# Designing a minibinder against Aspergillus terreus superoxide dismutase

The target is superoxide dismutase from Aspergillus terreus.

Target sequence: MLLSFLLLSVWLQTCLCANEQSHIAPVVHDNDVYTPLEARLLDMDNTTIRGRISTQASPSGVGIIVHVTLWNLPANQSWQYHIHEKPVPENGSCYATGKHLDPYGRTDTPPCDIKNPASCEVGDLSGKHAPAFVASGDPFDVRFTDFFLSNTPGTPAYYGNRSVVVHAPDGTRVNCGNFEKSGLFL

Starting binder: MDKYMKEIYKLLKESMKGKEYDDKAAEEFMEKHPEFTLAYLESNKKQLKKILKYFYEKIKKEE

Computed backbone of the complex, before any changes:
Amino acid sequence: MLLSFLLLSVWLQTCLCANEQSHIAPVVHDNDVYTPLEARLLDMDNTTIRGRISTQASPSGVGIIVHVTLWNLPANQSWQYHIHEKPVPENGSCYATGKHLDPYGRTDTPPCDIKNPASCEVGDLSGKHAPAFVASGDPFDVRFTDFFLSNTPGTPAYYGNRSVVVHAPDGTRVNCGNFEKSGLFL
Amino acid sequence: MDKYMKEIYKLLKESMKGKEYDDKAAEEFMEKHPEFTLAYLESNKKQLKKILKYFYEKIKKEE
Repeated sequence: MLLSFLLLSVWLQTCLCANEQSHIAPVVHDNDVYTPLEARLLDMDNTTIRGRISTQASPSGVGIIVHVTLWNLPANQSWQYHIHEKPVPENGSCYATGKHLDPYGRTDTPPCDIKNPASCEVGDLSGKHAPAFVASGDPFDVRFTDFFLSNTPGTPAYYGNRSVVVHAPDGTRVNCGNFEKSGLFL
Repeated sequence: MDKYMKEIYKLLKESMKGKEYDDKAAEEFMEKHPEFTLAYLESNKKQLKKILKYFYEKIKKEE
């Protein structure tokens, strides 16, 4: 009985210390410049929203250059896009992709502070780099460098076996796609 | 409306009271508020200009 109280006390102390711990993502310095990865949104029947998220390491290996192209977004609305932890299954369900890629346990609450991208979920691309927003008939077409993504398998921030999900303003998952190697098209 | 868009709208409304929107005003906003463009490629500045124009027209309608 005394040992059970001591173990519970240590567990509570450990949990309290973990809750005070910063969930800061480290800068990734060692990305492979020869490993481009691309996610293409599925050709779904229930939406015309299409796009791709093309990635390659920066020339120094520090961070990943991300090129987001989205088509047929409804105008004058803010659209979010994230990397999710699981791939899209064969049935194409965007809801089967699980939570955002969040290797450091930050969670999505409170919302990402764009001034502190290291303090956001690694997968929160639109939180760190601005949501998708278009005028009527325009494609969304942006490039940014994300310093917290890794293209090295087995690392916490590895995204190459994962998916991208596009979210409507109400949070509905409207389309998704899996990252795949795209090196044969360089 | 998400936090990013709410913050831009608030700051634009404060800085543009009674002023005309043009490319110079947009550049001044971005220089004053680098947090929306800092560490981003030139394409993100172009995207932010679209958002600023949209919010300016919204503010103008409210006047």

All structures and binding effects described here are computed predictions, not measurements.

## The binder's first helix and connecting loop

The first mutant, K10E, looks like an improvement in predicted binding. Position 10 lies in the binder's first helix, and neither lysine nor glutamate makes a lasting contact with the target. The charge reversal might act on the helix itself or through long-range electrostatics, but the contacts offer no explanation. K10E becomes the running best.

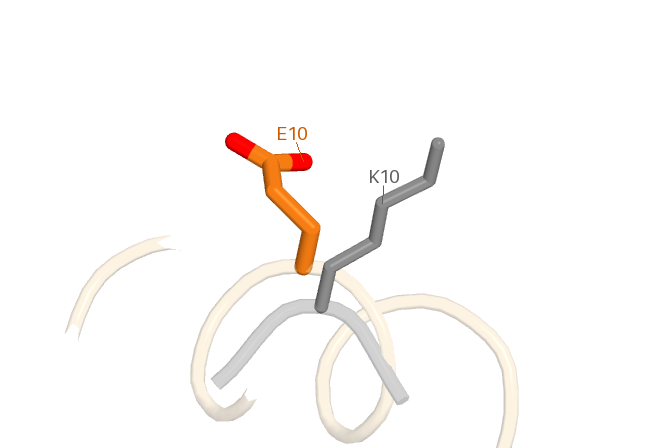
K10E, with the old side chain in gray and the new one in orange; target residues, blue in the close-ups, are here too distant to be drawn. These views use one predicted model apiece and draw its polar contacts as dashes; some don't hold up in repeat predictions, and the text doesn't count them.

The predicted grip of the K3M+Y4F+Q47F mutant loosens greatly. In the running best, Lys3 of the first helix rests against target Pro111, Cys112 and Asp113, and its neighbor Tyr4 against target Ile114, Ala130 and Pro131. Gln47, in the fourth helix, hydrogen-bonds to the backbone of target Phe133 and touches target Phe140 and Val142. A phenylalanine side chain cannot make that bond, but the mutant cannot be placed reliably on the target, and no single substitution can be blamed. The set is discarded.

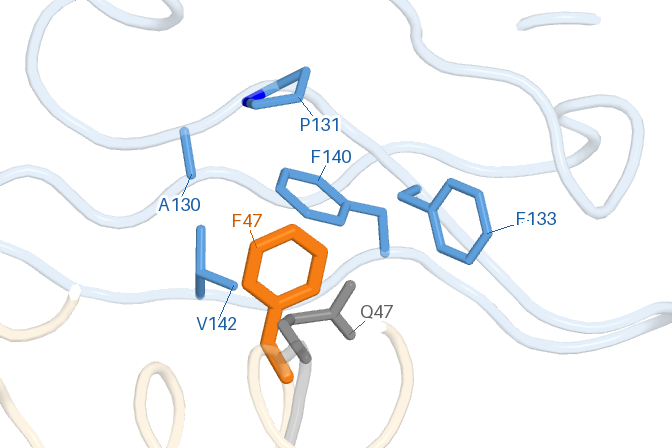
Q47F with target Ala130, Pro131, Phe133, Phe140 and Val142.

S43Q pushes predicted binding sharply downward. Ser43, in the loop connecting the binder's third and fourth helices, hydrogen-bonds to the backbone of target Arg143. Glutamine is also polar but reaches farther. With no dependable model of the mutant complex, it is unclear why this design takes the substitution so poorly, and serine stays.

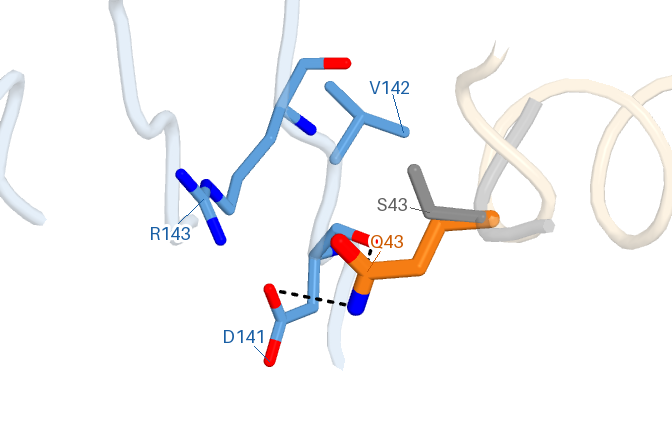
S43Q with target Asp141, Val142 and Arg143.

Set against the running best, M5I is predicted to bind far worse. Met5, in the first helix, lies across target Ser78, Pro131 and Phe133, whereas the mutant yields no trustworthy bound arrangement. Both side chains are hydrophobic, so shape may be responsible: isoleucine branches immediately beside the backbone, which restricts how it can fit and suits a helix less well. Methionine is retained.

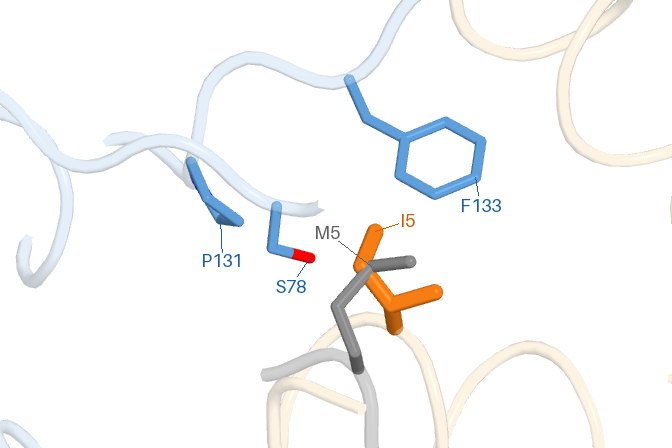
M5I with target Ser78, Pro131 and Phe133.

## The surface around target Ile114 and Ala130

Following L38Y, modelled binding is reduced. Leu38, in the binder's third helix, touches target Ile114, while the larger, more polar tyrosine finds no stable partner. Binder Asp2, Ala39 and Tyr40 gain contacts with target Ser78, His129 and Ala130, respectively. However, binder Lys3 leaves target Pro111, and binder Gln47 loses both its bond to target Phe133 and its contact with target Val142. The losses appear to outweigh the gains, and leucine stays.

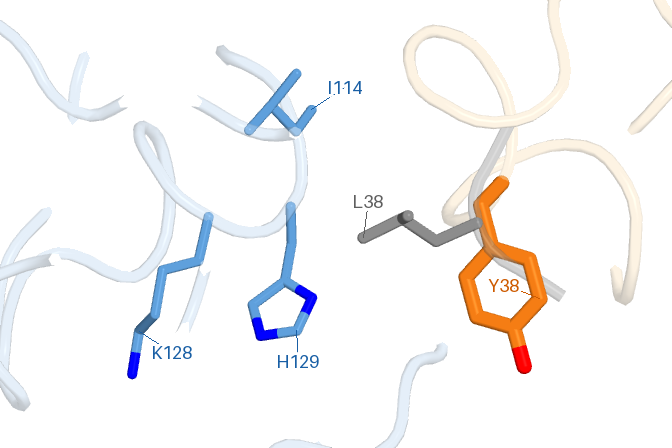
L38Y with target Ile114, Lys128 and His129.

The Y4F+S15A+E42G mutant looks like a large step forward in predicted binding. Binder Phe4 covers target Ile114, Ala130 and Pro131 just as tyrosine does, so these contacts do not need the hydroxyl. Position 15, in the first helix, has no persistent contact before or after. In the loop, Glu42 also lacks a partner, and Gly42 only grazes target Asp141, Val142 and Arg143.

The binder as a whole settles differently. Its Asp2 now lies against target Ser78 and Pro131, and its Tyr40 against target Ala130. It gives up a hydrogen bond from Asp2 to target Gln80, along with contacts from Lys3 to target Pro111 and from Glu35 to target Lys115. Glycine may let the loop approach the target strand, and alanine may steady the helix, but their separate effects are unknown. All three substitutions join K10E in the running best.

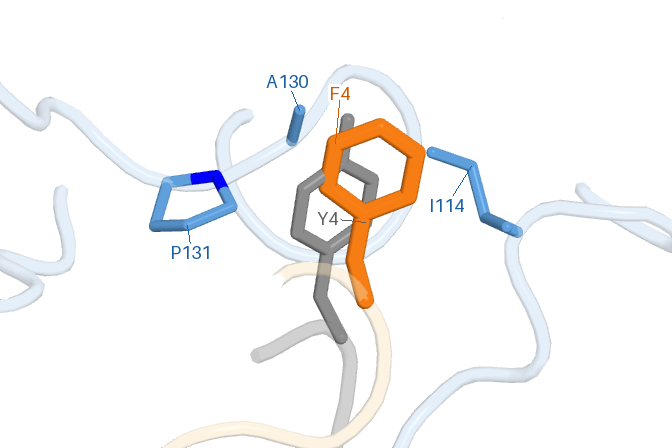
Y4F with target Ile114, Ala130 and Pro131.

With Y40I, the computed hold on the target weakens greatly. Tyr40, in the binder loop, spans target Ala130, Phe140 and Val142 and hydrogen-bonds to the backbone of target Pro131. Isoleucine, shorter and without a polar group, merely brushes Ala130 and Val142. Two backbone-to-backbone hydrogen bonds also disappear, from binder Leu41 to target Arg143 and from binder Ser43 to target Asp141, and binder Asp2 leaves target Pro131. The tyrosine probably anchors the loop so that it can pair with the target strand, and it is kept.

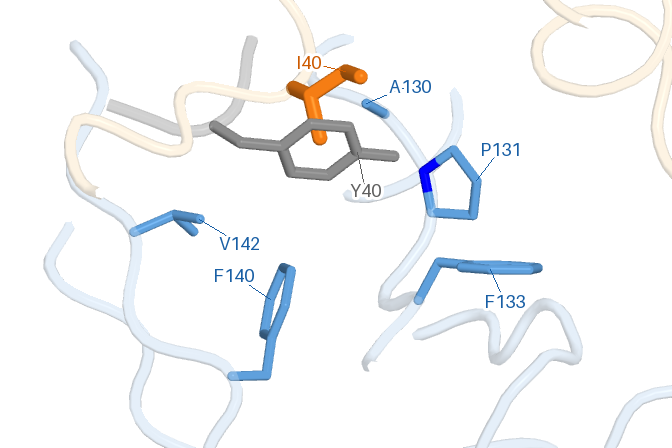
Y40I with target Ala130, Pro131, Phe133, Phe140 and Val142.

## The patch around target Phe133

M5R drives predicted binding steeply down. Binder Met5 now covers target Pro131 and Phe133. Arginine keeps the Pro131 contact and hydrogen-bonds to that residue's backbone and to target Ser78, but it leaves Phe133. Although binder Tyr40 picks up that ring, binder Asp2 loses its hold on both Ser78 and Pro131. New hydrogen bonds seem a poor trade when they bring a charge to a nonpolar patch and displace a neighbor. The running best is unchanged.

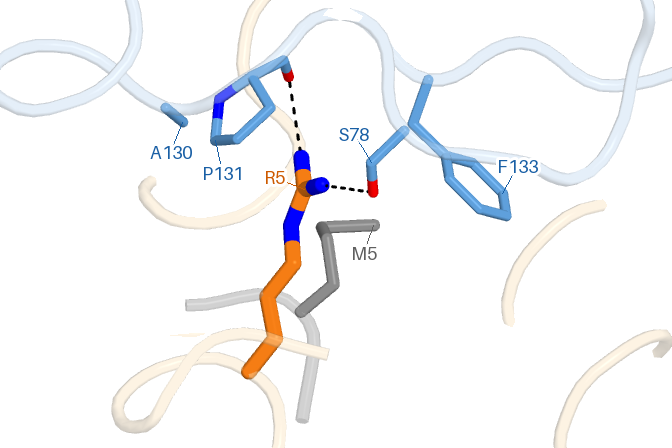
M5R with target Ser78, Ala130, Pro131 and Phe133.

Compared with the running best, I51L is computed to bind far worse. At this position in the fourth helix, both isomers touch target Phe133, yet the binder shifts. Its Met5, Glu35 and Asn44 gain contacts with target Ser78, Lys115 and Val142, respectively, while its Asp2 no longer rests on target Ser78 and Pro131 and its Tyr40 leaves target Phe140. Moving one methyl branch may be enough to alter how the helix sits, with effects across the interface. Isoleucine stays.

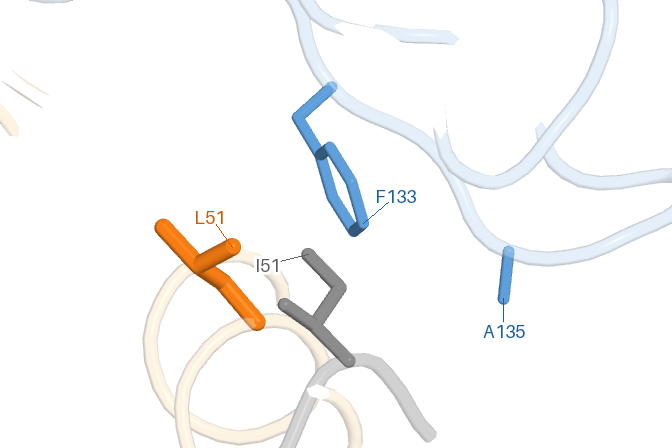
I51L with target Phe133 and Ala135.

After M5F, expected binding is greatly reduced. Phenylalanine preserves methionine's contacts with target Pro131 and Phe133 and adds target Ser78. Binder Asp2 switches its hydrogen bond from Ser78 to target Gln80, binder Glu35 reaches target Lys115, and binder Gln47 bonds to the backbone of target Asp141. However, binder Leu41 and Ser43 both lose their backbone pairing with the target strand. The rigid ring plausibly takes up too much room for the loop to remain seated, and the mutant is dropped.

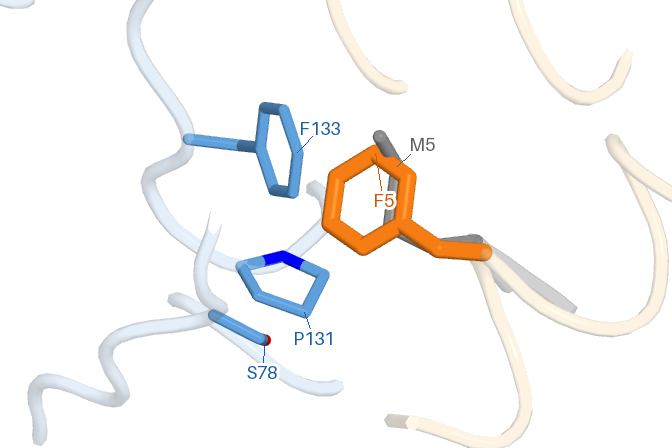
M5F with target Ser78, Pro131 and Phe133.

K50Y looks like a large step backward in the predictions. Lys50, in the fourth helix, lies against target Ala135 and Asp138 and forms a salt bridge with the latter. Tyrosine instead hydrogen-bonds to target Asn76 and touches target Phe133, Val134 and Ala135. The binder moves, regaining contacts with target Pro111 and Lys115, but its Asp2 loses packing against target Ser78 and Pro131, and its Tyr40 leaves target Val142. The aromatic contacts apparently cannot make up for the lost charge pair and altered seating, so lysine is retained.

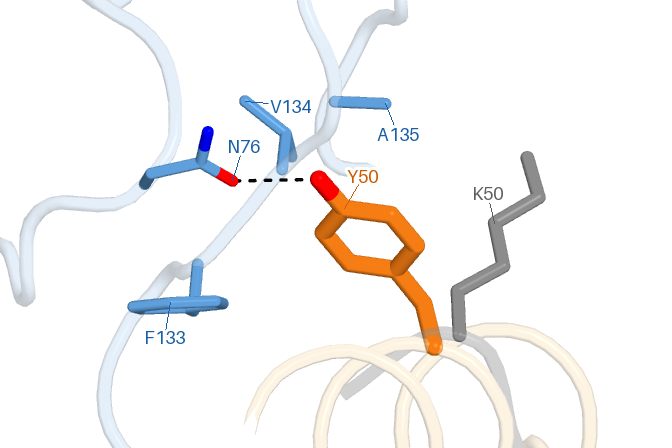
K50Y, with the old binder laid onto the new pose, beside target Asn76, Phe133, Val134 and Ala135.

## The target strand and its neighboring loops

When S43Q is made in the present running best, the predicted grip tightens. Binder Ser43 now bonds to the backbone of target Asp141, with which it also pairs backbone to backbone. Glutamine preserves both interactions and adds a hydrogen bond to the backbone of target Pro139, probably through its longer reach.

This same substitution is strongly unfavorable before Y4F+S15A+E42G, when Ser43 bonds to target Arg143 instead. A substitution's value can therefore depend on the surrounding sequence and how it seats the binder. S43Q is carried forward.

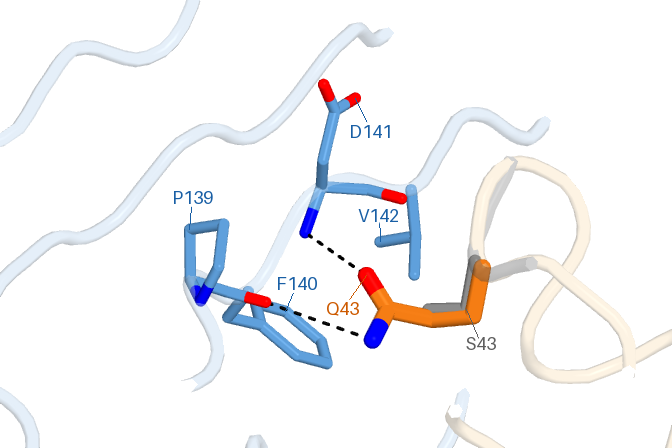
S43Q with target Pro139, Phe140, Asp141 and Val142.

G42E+Q47R+F55L sends computed binding far downward. Glutamate at binder position 42 gives up glycine's faint contact with the target strand. In the fourth helix, Arg47 lies on target Phe140 and Val142, whereas Gln47 touches target Asp138, and Leu55 loses the contact that Phe55 makes with target Phe133. The binder shifts: its Asp2 bonds to target Gln80, its Lys3 meets target Pro111 and Cys112, and both Asp2 and Met5 come off target Pro131. A less flexible loop or the lost aromatic contact could contribute, but the effects cannot be separated. None of the three is kept.

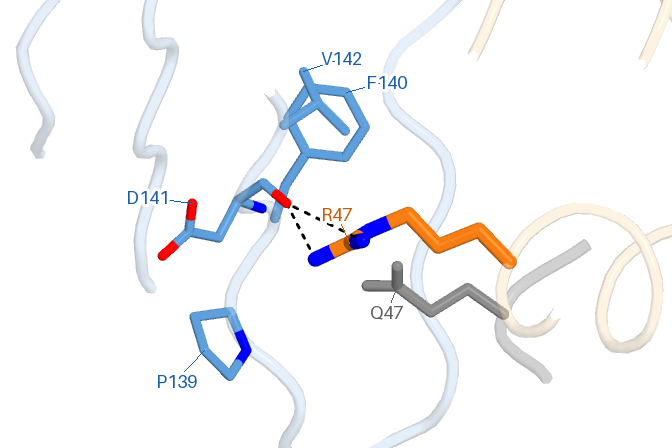
Q47R, with the old binder laid onto the new pose, beside target Pro139, Phe140, Asp141 and Val142.

Against the running best, the predicted binding of D2K+K50R+I51F is far worse. Each substitution alters an engaged binder residue: Asp2 bonds to target Ser78, Lys50 pairs with target Asp138, and Ile51 touches target Phe133. Charge reversal at position 2 or added bulk in the fourth helix might be responsible, but the mutant's placement is too uncertain to tell. The running best stands.

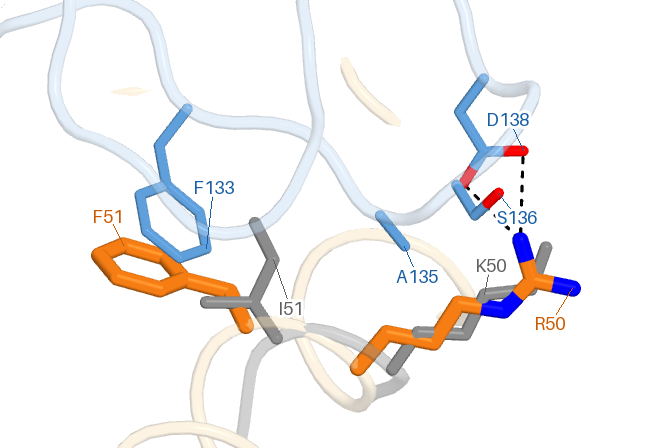
K50R+I51F with target Phe133, Ala135, Ser136 and Asp138.

Following M5L, predicted binding is essentially unaltered. Leucine covers target Pro131 and Phe133 as methionine does, although binder Asp2 loses target Ser78 and binder Phe4 loses target Pro131. Taken with the isoleucine, arginine and phenylalanine mutants, this suggests that position 5 needs a medium-sized nonpolar side chain with no branch next to the backbone. Leucine brings no advantage, so methionine stays.

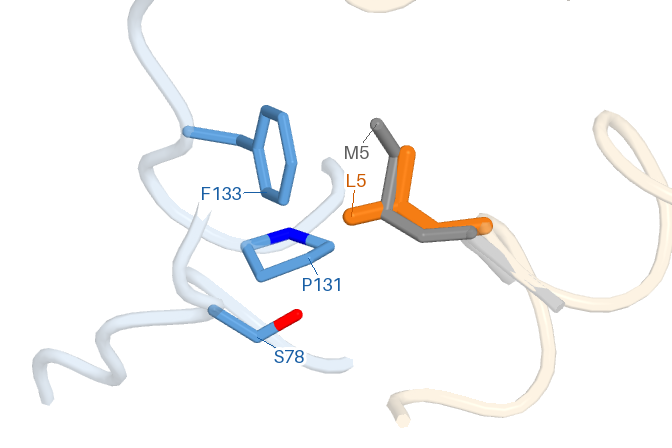
M5L with target Ser78, Pro131 and Phe133.

The Q43F mutant looks like a setback for modelled binding. Phenylalanine lies along target Phe140, Asp141 and Val142, but the hydrogen bonds from binder Gln43 to target Pro139 and Asp141 are gone, and binder Asp2 loses its packing against target Ser78. This exposed stretch of target backbone seems better served by a polar partner than by hydrophobic cover. Glutamine is retained.

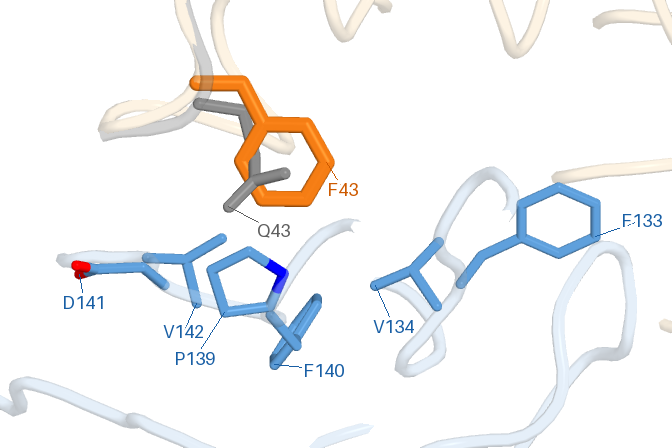
Q43F with target Phe133, Val134, Pro139, Phe140, Asp141 and Val142.

## The interface as a whole

The best design overall carries Y4F+K10E+S15A+E42G+S43Q. It is predicted to bind far better than the starting binder, and its interface is modelled with confidence.

Final binder: MDKFMKEIYELLKEAMKGKEYDDKAAEEFMEKHPEFTLAYLGQNKKQLKKILKYFYEKIKKEE

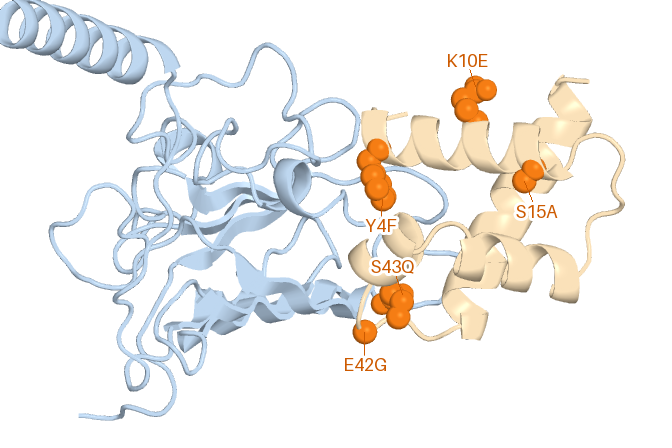
The final complex, with the target in pale blue, the binder in pale orange and the side chains that differ from the start as orange spheres.

The predictions favor a binder that covers the target's nonpolar patch with closely fitted side chains. In the first helix, this means an aromatic Phe4 against target Ile114, Ala130 and Pro131, and methionine or leucine at position 5 against target Pro131 and Phe133. From the fourth helix, Ile51, Tyr54 and Phe55 gather around target Phe133, although only Ile51 is tested on its own.

They also favor a binder loop paired with the target strand. Tyr40 supplies both a ring and a hydrogen bond, the Leu41 backbone pairs with target Arg143, and a polar Gln43 reaches the backbone of target Pro139 and Asp141, a benefit seen only with Y4F+S15A+E42G in place. At the margins, binder Asp2 bonds to target Ser78, and a positive Lys50 pairs with target Asp138. Glutamate is preferred to lysine at binder position 10 despite making no lasting contact.

The binder substitutions to avoid, by these predictions, are isoleucine, arginine or phenylalanine at position 5, tyrosine at 38 or 50, isoleucine at 40, phenylalanine at 43 and leucine at 51. Several of these add contacts yet lower predicted binding, so a new contact appears worthwhile only if the loop's hydrogen bonds, the salt bridge and the fit around target Phe133 survive it.